Fitting an antibody to the mesentericin-Y105 immunity protein

How does an antibody grip a helical surface where greasy side chains lie among hydroxyls and charges? Covering the nonpolar parts is favorable, but any polar group buried along the way gives up water and needs a partner in return. That is the problem posed by this site on the probable mesentericin-Y105 immunity protein from Lactobacillales.

The target sequence is: MKKKYRYLEDSKNYTSTLYSLLVDNVDKPGYSDICDVLLQVSKKLDNTQSVEALINRLVNYIRITASTYKIIFSKKEEELIIKLGVIGQKAGLNGQYMADFSDKSQFYSVFDQ

The starting antibody Fv is: VH: QVQLQESGPGLVKPSETLSLTCTVSGFPVSGANWHWVRQAPGKGLEWLGVIDKSGTPTYNTPFTSRLTISVDTSKNQFSLKLSSVTAADTAVYYCARRPFRDFPHWGQGTLVTVSS VL: EIVLTQSPDFQSVTPKEKVTITCRASQSVFFVLHWYQQKPDQSPKLLIKHAAILQSGIPSRFSGSGSGTDFTLTINSLEAEDAATYYCQQAYDKPWTFGQGTKLEIK

Structure prediction before any mutation:
């Protein structure tokens, strides 16, 4: 069931903007993983039962991956991740119980790993 | 600096197998996804397929029965074999590296003519 | 498979003019749409990646825009060396596909 909520449109806008900022760095460790997950999330947003839960998993993956590869986000990138985080926090316990946040397979990594 | 160079016979007879090798310099062949693209004279670009880091190939639909892409890590090369060729397979063949879904690195291309 | 249709197929243009080339996808490719320039007897050269990102070393007169199904390559103030064939390419879903090409010639 598709839902047309403000969080859906904001999530699409924030994920697409974040993708466009990060993709220039995909030759650096960790960036290609984050960009691939952003792409997989973008494919799922229209058809997910919970936008908030999907976005919560996305944000946690981004933060863990950035910590692992010592990625320092720009001010604009960080603002987008924070805005996505606000949306993801509305998932409550569902988002927290759903997955190992370091596990890329939860997003069906498509081609590059 | 990643460099790609195609090599192989420029002339292949109909019904035979077209065989090309791409030699990779400046990057280990095991560390990336490698593509073949071709272009018939005066025509557009056609994606043939890829071999990923795990050694798993994916081929464009028209070529699934005729195309084999493989990797030789000891020579830092990857290769293309296209069986049962016809004049329609006459083209410039390019190898290319994909860092993330785009092609910033191409070989110079090699013309293969299919003719009696 | 995703079909990319470019427009126009051919355009003869005067230097310094603005040129716009469009690429329409048969289904959404998100932002995973790239533009290449190819001159005779040369390999394709990446110009714009992911719809709008200018590849390093490419002059700023080139720009890209769009998302989803409709994309545009713009050459602001065409130079003589921009005479080439231009291709869009999607890498959203396999098989990856190219547009049929747009040939630009200088008058």
């Amino acid at each position: 069931m598709k839902k047309k909520y403000r969080y859906l449109e904001d999530s699409k806008n924030y994920t697409s903007t974040l993708y466009s900022l990060l993709v220039d760095n995909v030759d650096k460790p960790g960036y290609s993983d984050i960009c691939d997950v952003l792409l997989q999330v973008s494919k799922k947003l229209d058809n997910t039962q919970s936008v908030e839960a999907l976005i919560n998993r996305l944000v946690n993956y981004i933060r863990i991956t950035a910590s692992t590869y010592k990625i320092i986000f720009s001010k604009k990138e960080e603002e987008l991740i924070i805005k996505l985080g606000v949306i993801g926090q509305k998932a409550g316990l569902n988002g927290q119980y759903m997955a190992d946040f370091s596990d890329k397979s939860q997003f069906y990594s498509v081609f590059d790993q | 600096q990643v460099q790609l160079q195609e090599s192989g016979p420029g002339l292949v007879k109909p019904s035979e197998t077209l065989s090309l090798t791409c030699t990779v310099s400046g990057f280990p062949v095991s560390g990336a996804n490698w593509h073949w693209v071709r272009q018939a004279p005066g025509k557009g670009l056609e994606w043939l397929g890829v071999i990923d880091k795990s050694g798993t190939p994916t081929y464009n639909t028209p070529f699934t029965s005729r195309l084999t892409i493989s990797v030789d890590t000891s020579k830092n090369q990857f290769s293309l074999k296209l069986s049962s060729v016809t004049a329609a397979d006459t083209a410039v063949y390019y190898c290319a590296r994909r860092p993330f879904r785009d092609f910033p690195h191409w070989g110079q291309g090699t013309l293969v003519t299919v003719s009696s | 498979e995703i079909v990319l249709t470019q427009s126009p197929d051919f355009q003869s243009v005067t230097p310094k003019e603005k040129v716009t080339i469009t690429c329409r996808a048969s289904q959404s490719v998100f932002f995973v749409l790239h533009w290449y320039q190819q001159k005779p007897d040369q390999s394709p050269k990446l110009l714009i990646k992911h719809a709008a990102i200018l590849q390093s070393g490419i002059p700023s007169r080139f720009s890209g825009s769009g998302s989803g199904t409709d994309f545009t390559l713009t050459i602001n103030s065409l130079e003589a060396e921009d005479a080439a064939t231009y291709y869009c390419q999607q890498a959203y879903d396999k098989p990856w596909t190219f547009g049929q090409g747009t040939k630009l010639e200088i008058k």

HC and LC denote the antibody's heavy and light chains, each numbered sequentially rather than by an antibody convention. Every structure and outcome here comes from computation, and none has been measured at the bench.

In the starting design, HC Phe100 and LC Phe30 both lie against target Tyr19, while several antibody side chains gather around target Leu39. Salt bridges link HC Arg101 to target Asp36 and LC Asp93 to target Lys43. Each candidate is made from the best design so far and compared with it.

What does HC Phe100→Met do in CDR-H3? This candidate is predicted to bind worse. The phenylalanine rests against target Tyr19, Val26, Ser32, Cys35 and Asp36, whereas the methionine version cannot be placed reliably on the target. A flexible chain may be a poor substitute for a flat ring, though there are no trustworthy new contacts to confirm it.

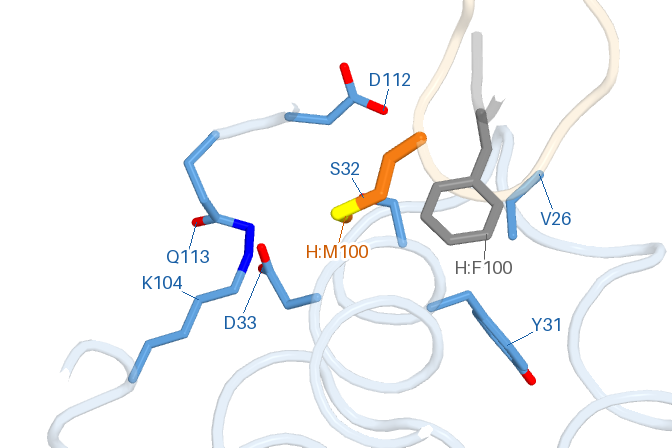
HC Phe100→Met is overlaid on the earlier pose, with the old side chain gray, the new one orange, and target residues including Val26 and Ser32 blue. These views use one predicted model apiece and draw its polar contacts as dashes; the discussion ignores those that don't recur across predictions.

How does a charge fare there, with HC Phe100→Lys? Predicted binding is worse, and again the pose is uncertain. Lysine could in principle pair with target Asp36, but it probably pays heavily for bringing a charge into the ring's largely nonpolar surroundings.

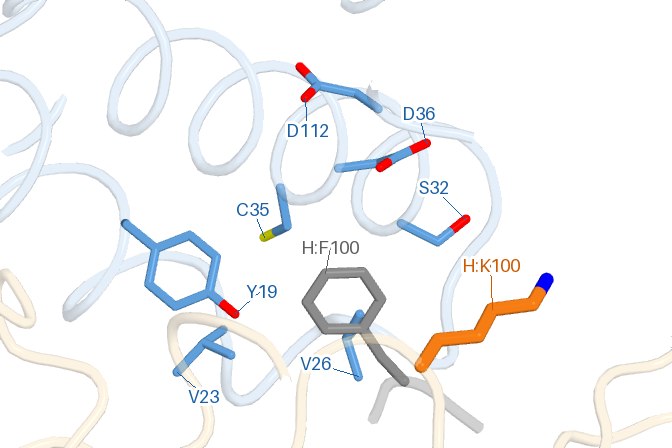
HC Phe100→Lys is shown with target Tyr19, Val26, Cys35 and Asp36.

What about HC Arg98→Ile, earlier in the same loop? It is predicted to bind worse. The arginine has no consistent contact with the target, yet the isoleucine version lacks a dependable pose. Direct contacts do not explain this; the arginine may help hold CDR-H3 in shape.

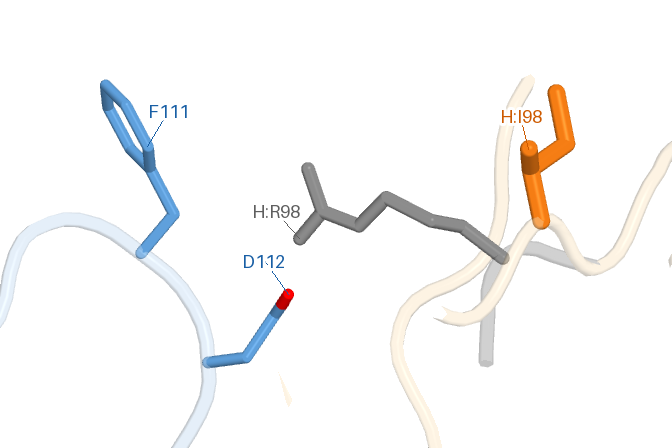
HC Arg98→Ile is overlaid on the earlier pose, with target Phe111 and Asp112.

What happens when LC Val32→Ala trims a side chain in CDR-L1? The prediction is for worse binding, so the starting design stays. Valine touches target Leu39, while with alanine no clear binding arrangement emerges. A lone methyl group may be too short to reach the leucine.

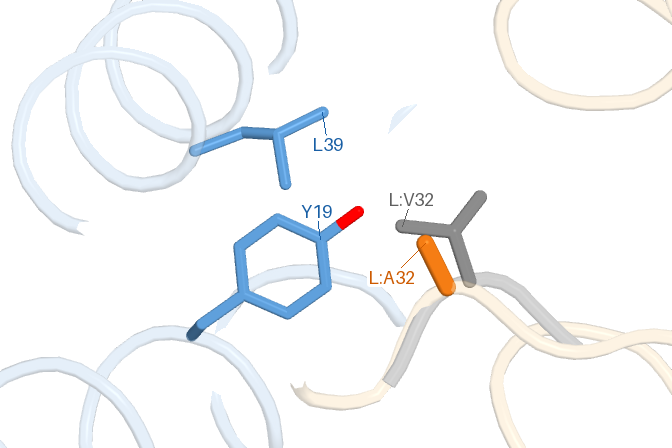
LC Val32→Ala is shown with target Tyr19 and Leu39.

How does HC Pro99→Ser, in CDR-H3, compare? It is predicted to bind far better and becomes the best design so far. Proline makes no lasting contact, and serine only grazes target Asp27, too little to explain the gain. Because proline restricts the backbone, replacing it plausibly lets the loop seat its neighboring side chains more comfortably.

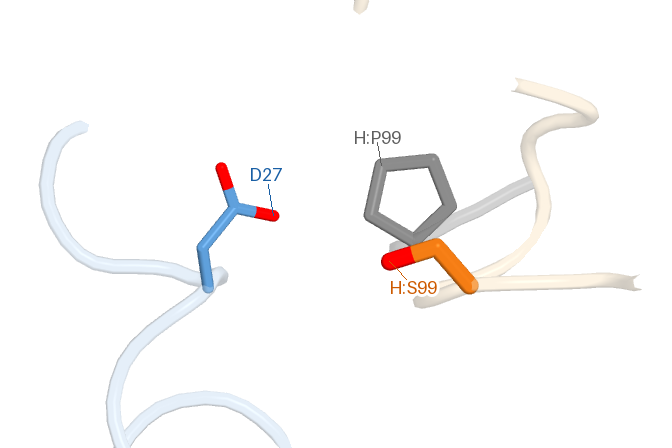
HC Pro99→Ser is shown with target Asp27.

With that serine carried forward, what does LC His50→Thr do in CDR-L2? Predicted binding is far worse. Histidine hydrogen-bonds to target Tyr19 and touches Val23; threonine touches both but makes no such bond. Elsewhere, LC Phe31 leaves target Ser20, LC Ile53 leaves target Val23, and LC Lys49 loses a salt bridge to target Asp27. The histidine's bond may help position this whole side of the interface.

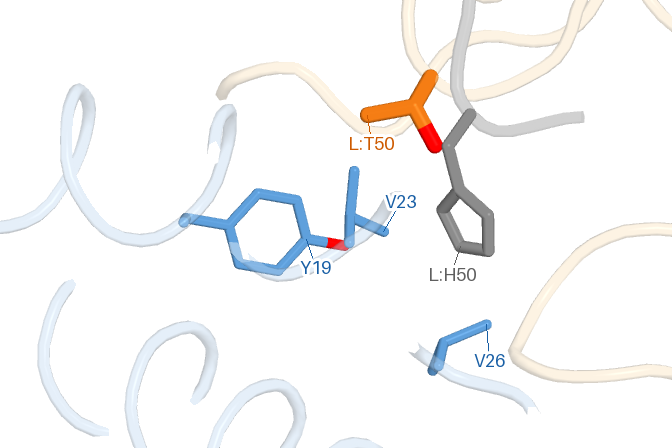
LC His50→Thr is shown with target Tyr19, Val23 and Val26.

How does HC Phe100→Met behave now that serine precedes it? The candidate is predicted to bind far worse. This time the contacts can be read: methionine keeps target Val26 and Asp36 but misses Tyr19 and Cys35. The ring's breadth seems to matter for spanning this patch, beyond simply being hydrophobic.

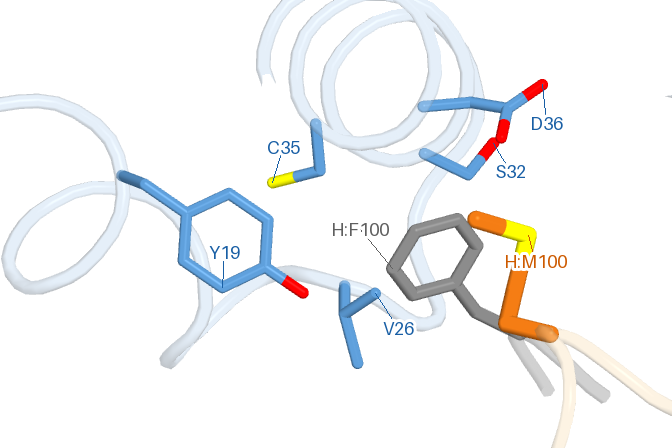
HC Phe100→Met is shown with target Tyr19, Val26, Ser32, Cys35 and Asp36.

What comes of LC Phe30→Thr in CDR-L1? Binding is expected to be far worse. Phenylalanine covers target Ser16, Tyr19, Leu39 and Ser42, while threonine merely brushes Leu39 and Ser42. HC Phe100 picks up target Val23, but the LC Lys49 salt bridge goes. Threonine is probably too small to fill the ring's space.

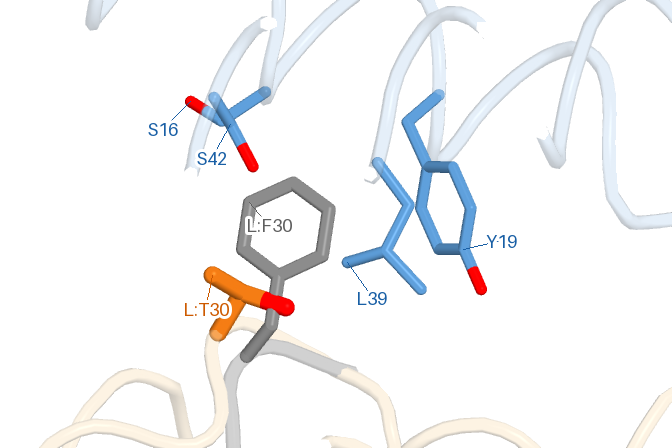
LC Phe30→Thr is shown with target Ser16, Tyr19, Leu39 and Ser42.

What if HC Arg101→Tyr swaps a charge for a ring in CDR-H3? This candidate is predicted to bind better, and the mutation is kept. Arginine pairs with target Asp36 and touches Leu39, but also sits near the target's positive Lys43. Tyrosine lies against Asp36 and Leu39 and hydrogen-bonds to Asp36 and Gln40. It likely relieves the repulsion while still giving the aspartate a partner.

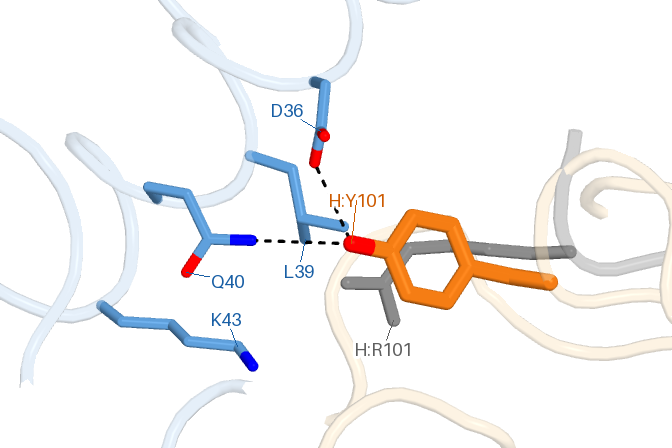
HC Arg101→Tyr is shown with target Asp36, Leu39, Gln40 and Lys43.

How does CDR-L1 take LC Phe31→Leu? Predicted binding is better, making this the best design so far. Leucine meets the same target residues as phenylalanine: Ser16, Tyr19 and Ser20. Elsewhere, HC Phe100 gains target Val23 and LC His50 settles against target Tyr19, although LC Lys49 loses its salt bridge to target Asp27. The smaller side chain may let its neighbors fit more closely.

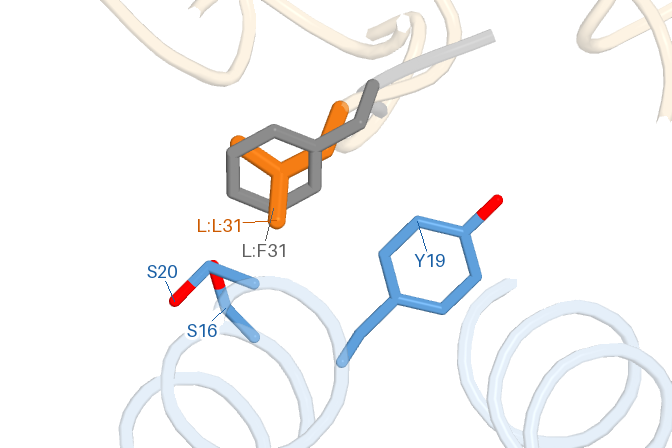
LC Phe31→Leu is shown with target Ser16, Tyr19 and Ser20.

What does a larger ring do, in HC Phe100→Trp? It is predicted to bind worse. Tryptophan hydrogen-bonds to target Tyr19 but gives up phenylalanine's packing against Tyr19 and Val23. LC Tyr92 gains a hydrogen bond to target Ser42, while LC Val32 loses target Leu39. The extra bulk appears to shift the fit, at a cost the new bonds do not repay.

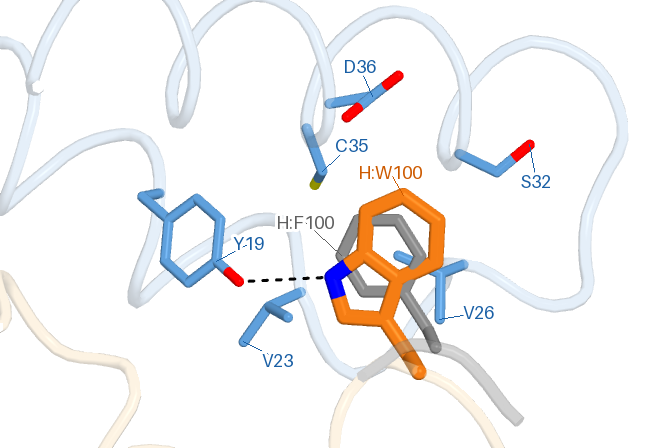
HC Phe100→Trp is shown with target Tyr19, Val23, Val26 and Asp36.

Does LC Ile53→Tyr change anything in CDR-L2? Predicted binding is about the same, so isoleucine stays. Tyrosine keeps the contacts with target Val23 and Asp24, and also reaches Ser20, hydrogen-bonding to its backbone. However, LC His50 no longer presses against target Tyr19, and LC Asp93 loses its salt bridge to target Lys43. The gains and losses may cancel.

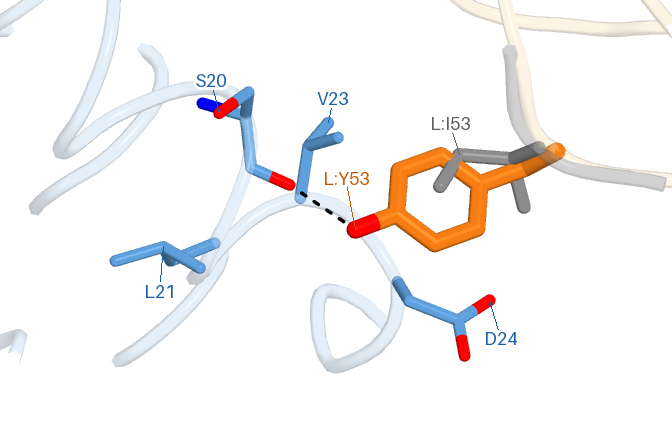
LC Ile53→Tyr is shown with target Ser20, Leu21, Val23 and Asp24.

And LC Leu31→Tyr, in CDR-L1? The prediction is for worse binding. Tyrosine still covers target Ser16, Tyr19 and Ser20 and adds a hydrogen bond to Ser16, and the LC Lys49 salt bridge returns. But the neighboring packing that arrived with leucine disappears, and LC Ile53 loses target Asp24. Together with phenylalanine's result, this suggests that a ring here hinders the surrounding fit.

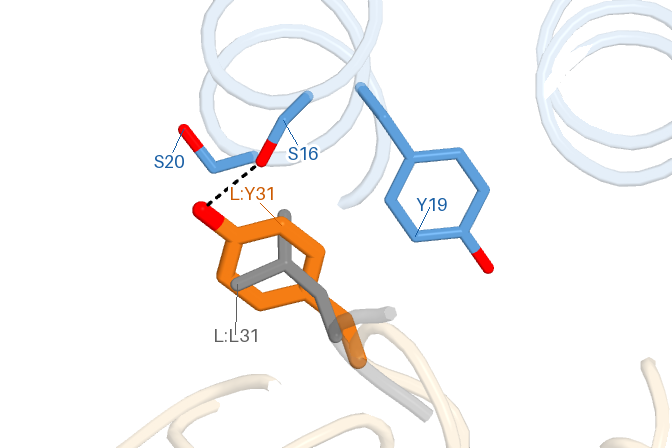
LC Leu31→Tyr is shown with target Ser16, Tyr19 and Ser20.

What difference does a hydroxyl make in LC Phe30→Tyr? This candidate is predicted to bind worse. Tyrosine keeps most of the ring's packing, losing that with target Thr15, and hydrogen-bonds to the backbone of Thr15 and Ser16. LC Tyr92 also gains a bond to target Ser42. The contacts offer no clear explanation, though burying the hydroxyl may cost more than its bonds return.

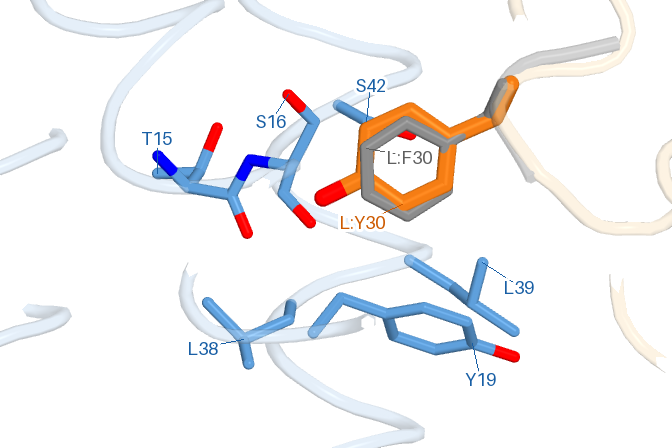
LC Phe30→Tyr is shown with target Thr15, Ser16, Tyr19 and Leu39.

How does the isomer swap LC Ile53→Leu turn out? Binding is predicted to be essentially unchanged, and the mutation is not kept. Both side chains rest on target Val23 and Asp24, so this CDR-L2 position seems relaxed about exact shape.

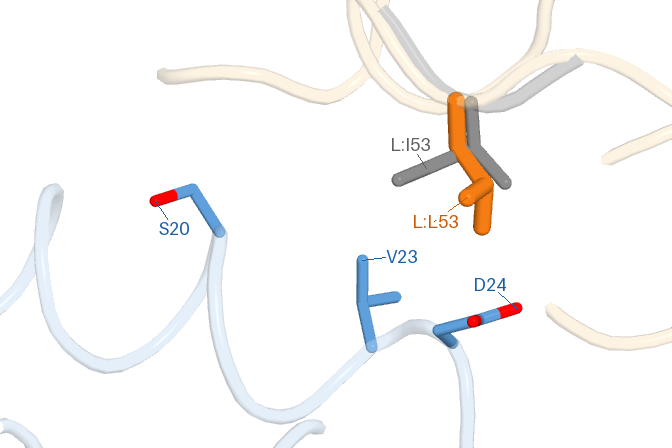
LC Ile53→Leu is shown with target Ser20, Val23 and Asp24.

What does an extra carbon bring in LC Val32→Ile? Predicted binding stays about level, so valine remains. Isoleucine keeps target Leu39 and also reaches Tyr19. Taken with the alanine result, this suggests that reaching the leucine matters and further contact adds little.

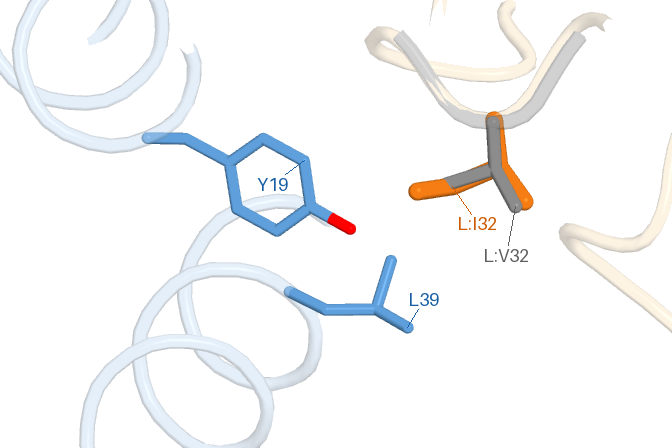
LC Val32→Ile is shown with target Tyr19 and Leu39.

How does a polar ring fare, with LC Phe30→His? It is predicted to bind far worse. Phenylalanine spans target Thr15, Ser16, Tyr19, Leu39 and Ser42, whereas histidine retains only Ser16. Being aromatic is apparently insufficient when the ring is smaller and more attracted to water.

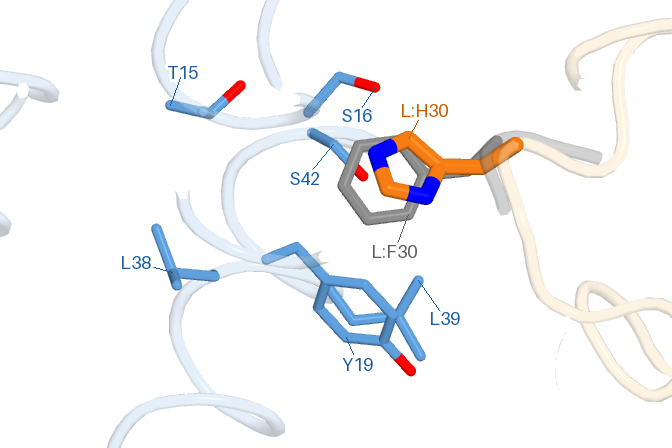
LC Phe30→His is shown with target Thr15, Ser16, Tyr19, Leu39 and Ser42.

What happens when LC Tyr92→Glu adds an acid to CDR-L3? Predicted binding is worse. Glutamate keeps the contact and backbone hydrogen bond with target Lys43 but loses tyrosine's hold on Leu39. It forms no salt bridge to the lysine, and neighboring LC Asp93 loses its own. Covering the leucine seems more useful than offering another negative charge.

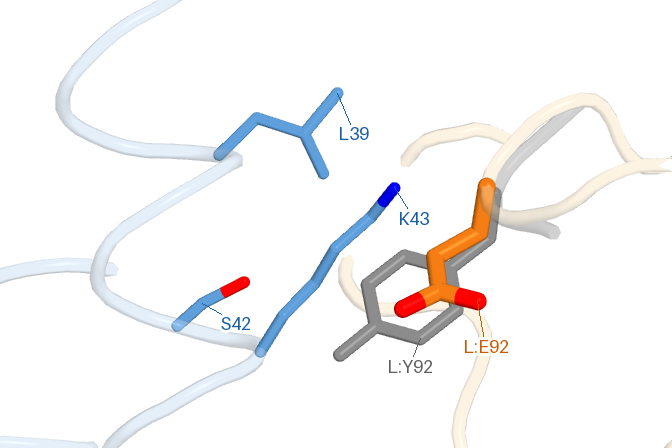
LC Tyr92→Glu is shown with target Leu39, Ser42 and Lys43.

The best design overall carries HC Pro99→Ser/Arg101→Tyr and LC Phe31→Leu. It is predicted to bind far better than the start, with a confidently modelled interface.

Its sequence is: VH: QVQLQESGPGLVKPSETLSLTCTVSGFPVSGANWHWVRQAPGKGLEWLGVIDKSGTPTYNTPFTSRLTISVDTSKNQFSLKLSSVTAADTAVYYCARRSFYDFPHWGQGTLVTVSS VL: EIVLTQSPDFQSVTPKEKVTITCRASQSVFLVLHWYQQKPDQSPKLLIKHAAILQSGIPSRFSGSGSGTDFTLTINSLEAEDAATYYCQQAYDKPWTFGQGTKLEIK

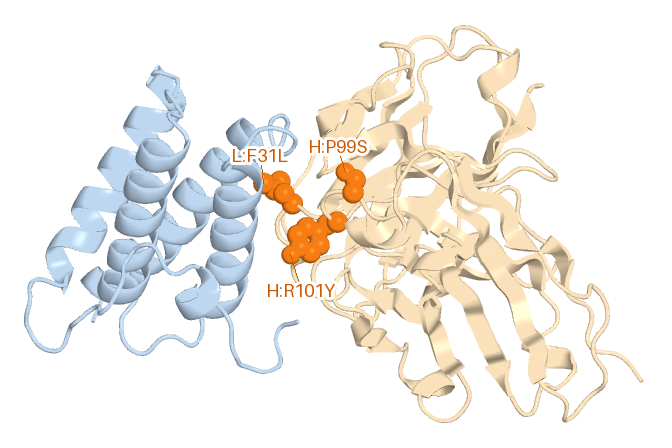
The final complex is shown with the target pale blue, the antibody pale orange, and side chains that differ from the start as orange spheres.

For this target, the predictions favor plain phenyl rings at HC 100 and LC 30, both against target Tyr19, with the first extending toward Val26 and Cys35 and the second toward Leu39. Smaller, larger or more polar replacements fare worse wherever they are tried at these positions. Around those rings, the preference is for LC His50 to hydrogen-bond with target Tyr19, leucine rather than a ring at LC 31, and valine or isoleucine at LC 32. LC 53 accepts isoleucine, leucine or tyrosine about equally.

Toward the charged part of the site, the predictions favor tyrosines at HC 101 and LC 92 to cover target Leu39, with the former also bonding to target Asp36, while LC Asp93 pairs with target Lys43. Within CDR-H3 they prefer arginine to isoleucine at HC 98 and serine to proline at HC 99, perhaps for loop shape. They argue against placing a positive charge beside target Lys43, and against giving up close nonpolar packing for an extra hydrogen bond or salt bridge.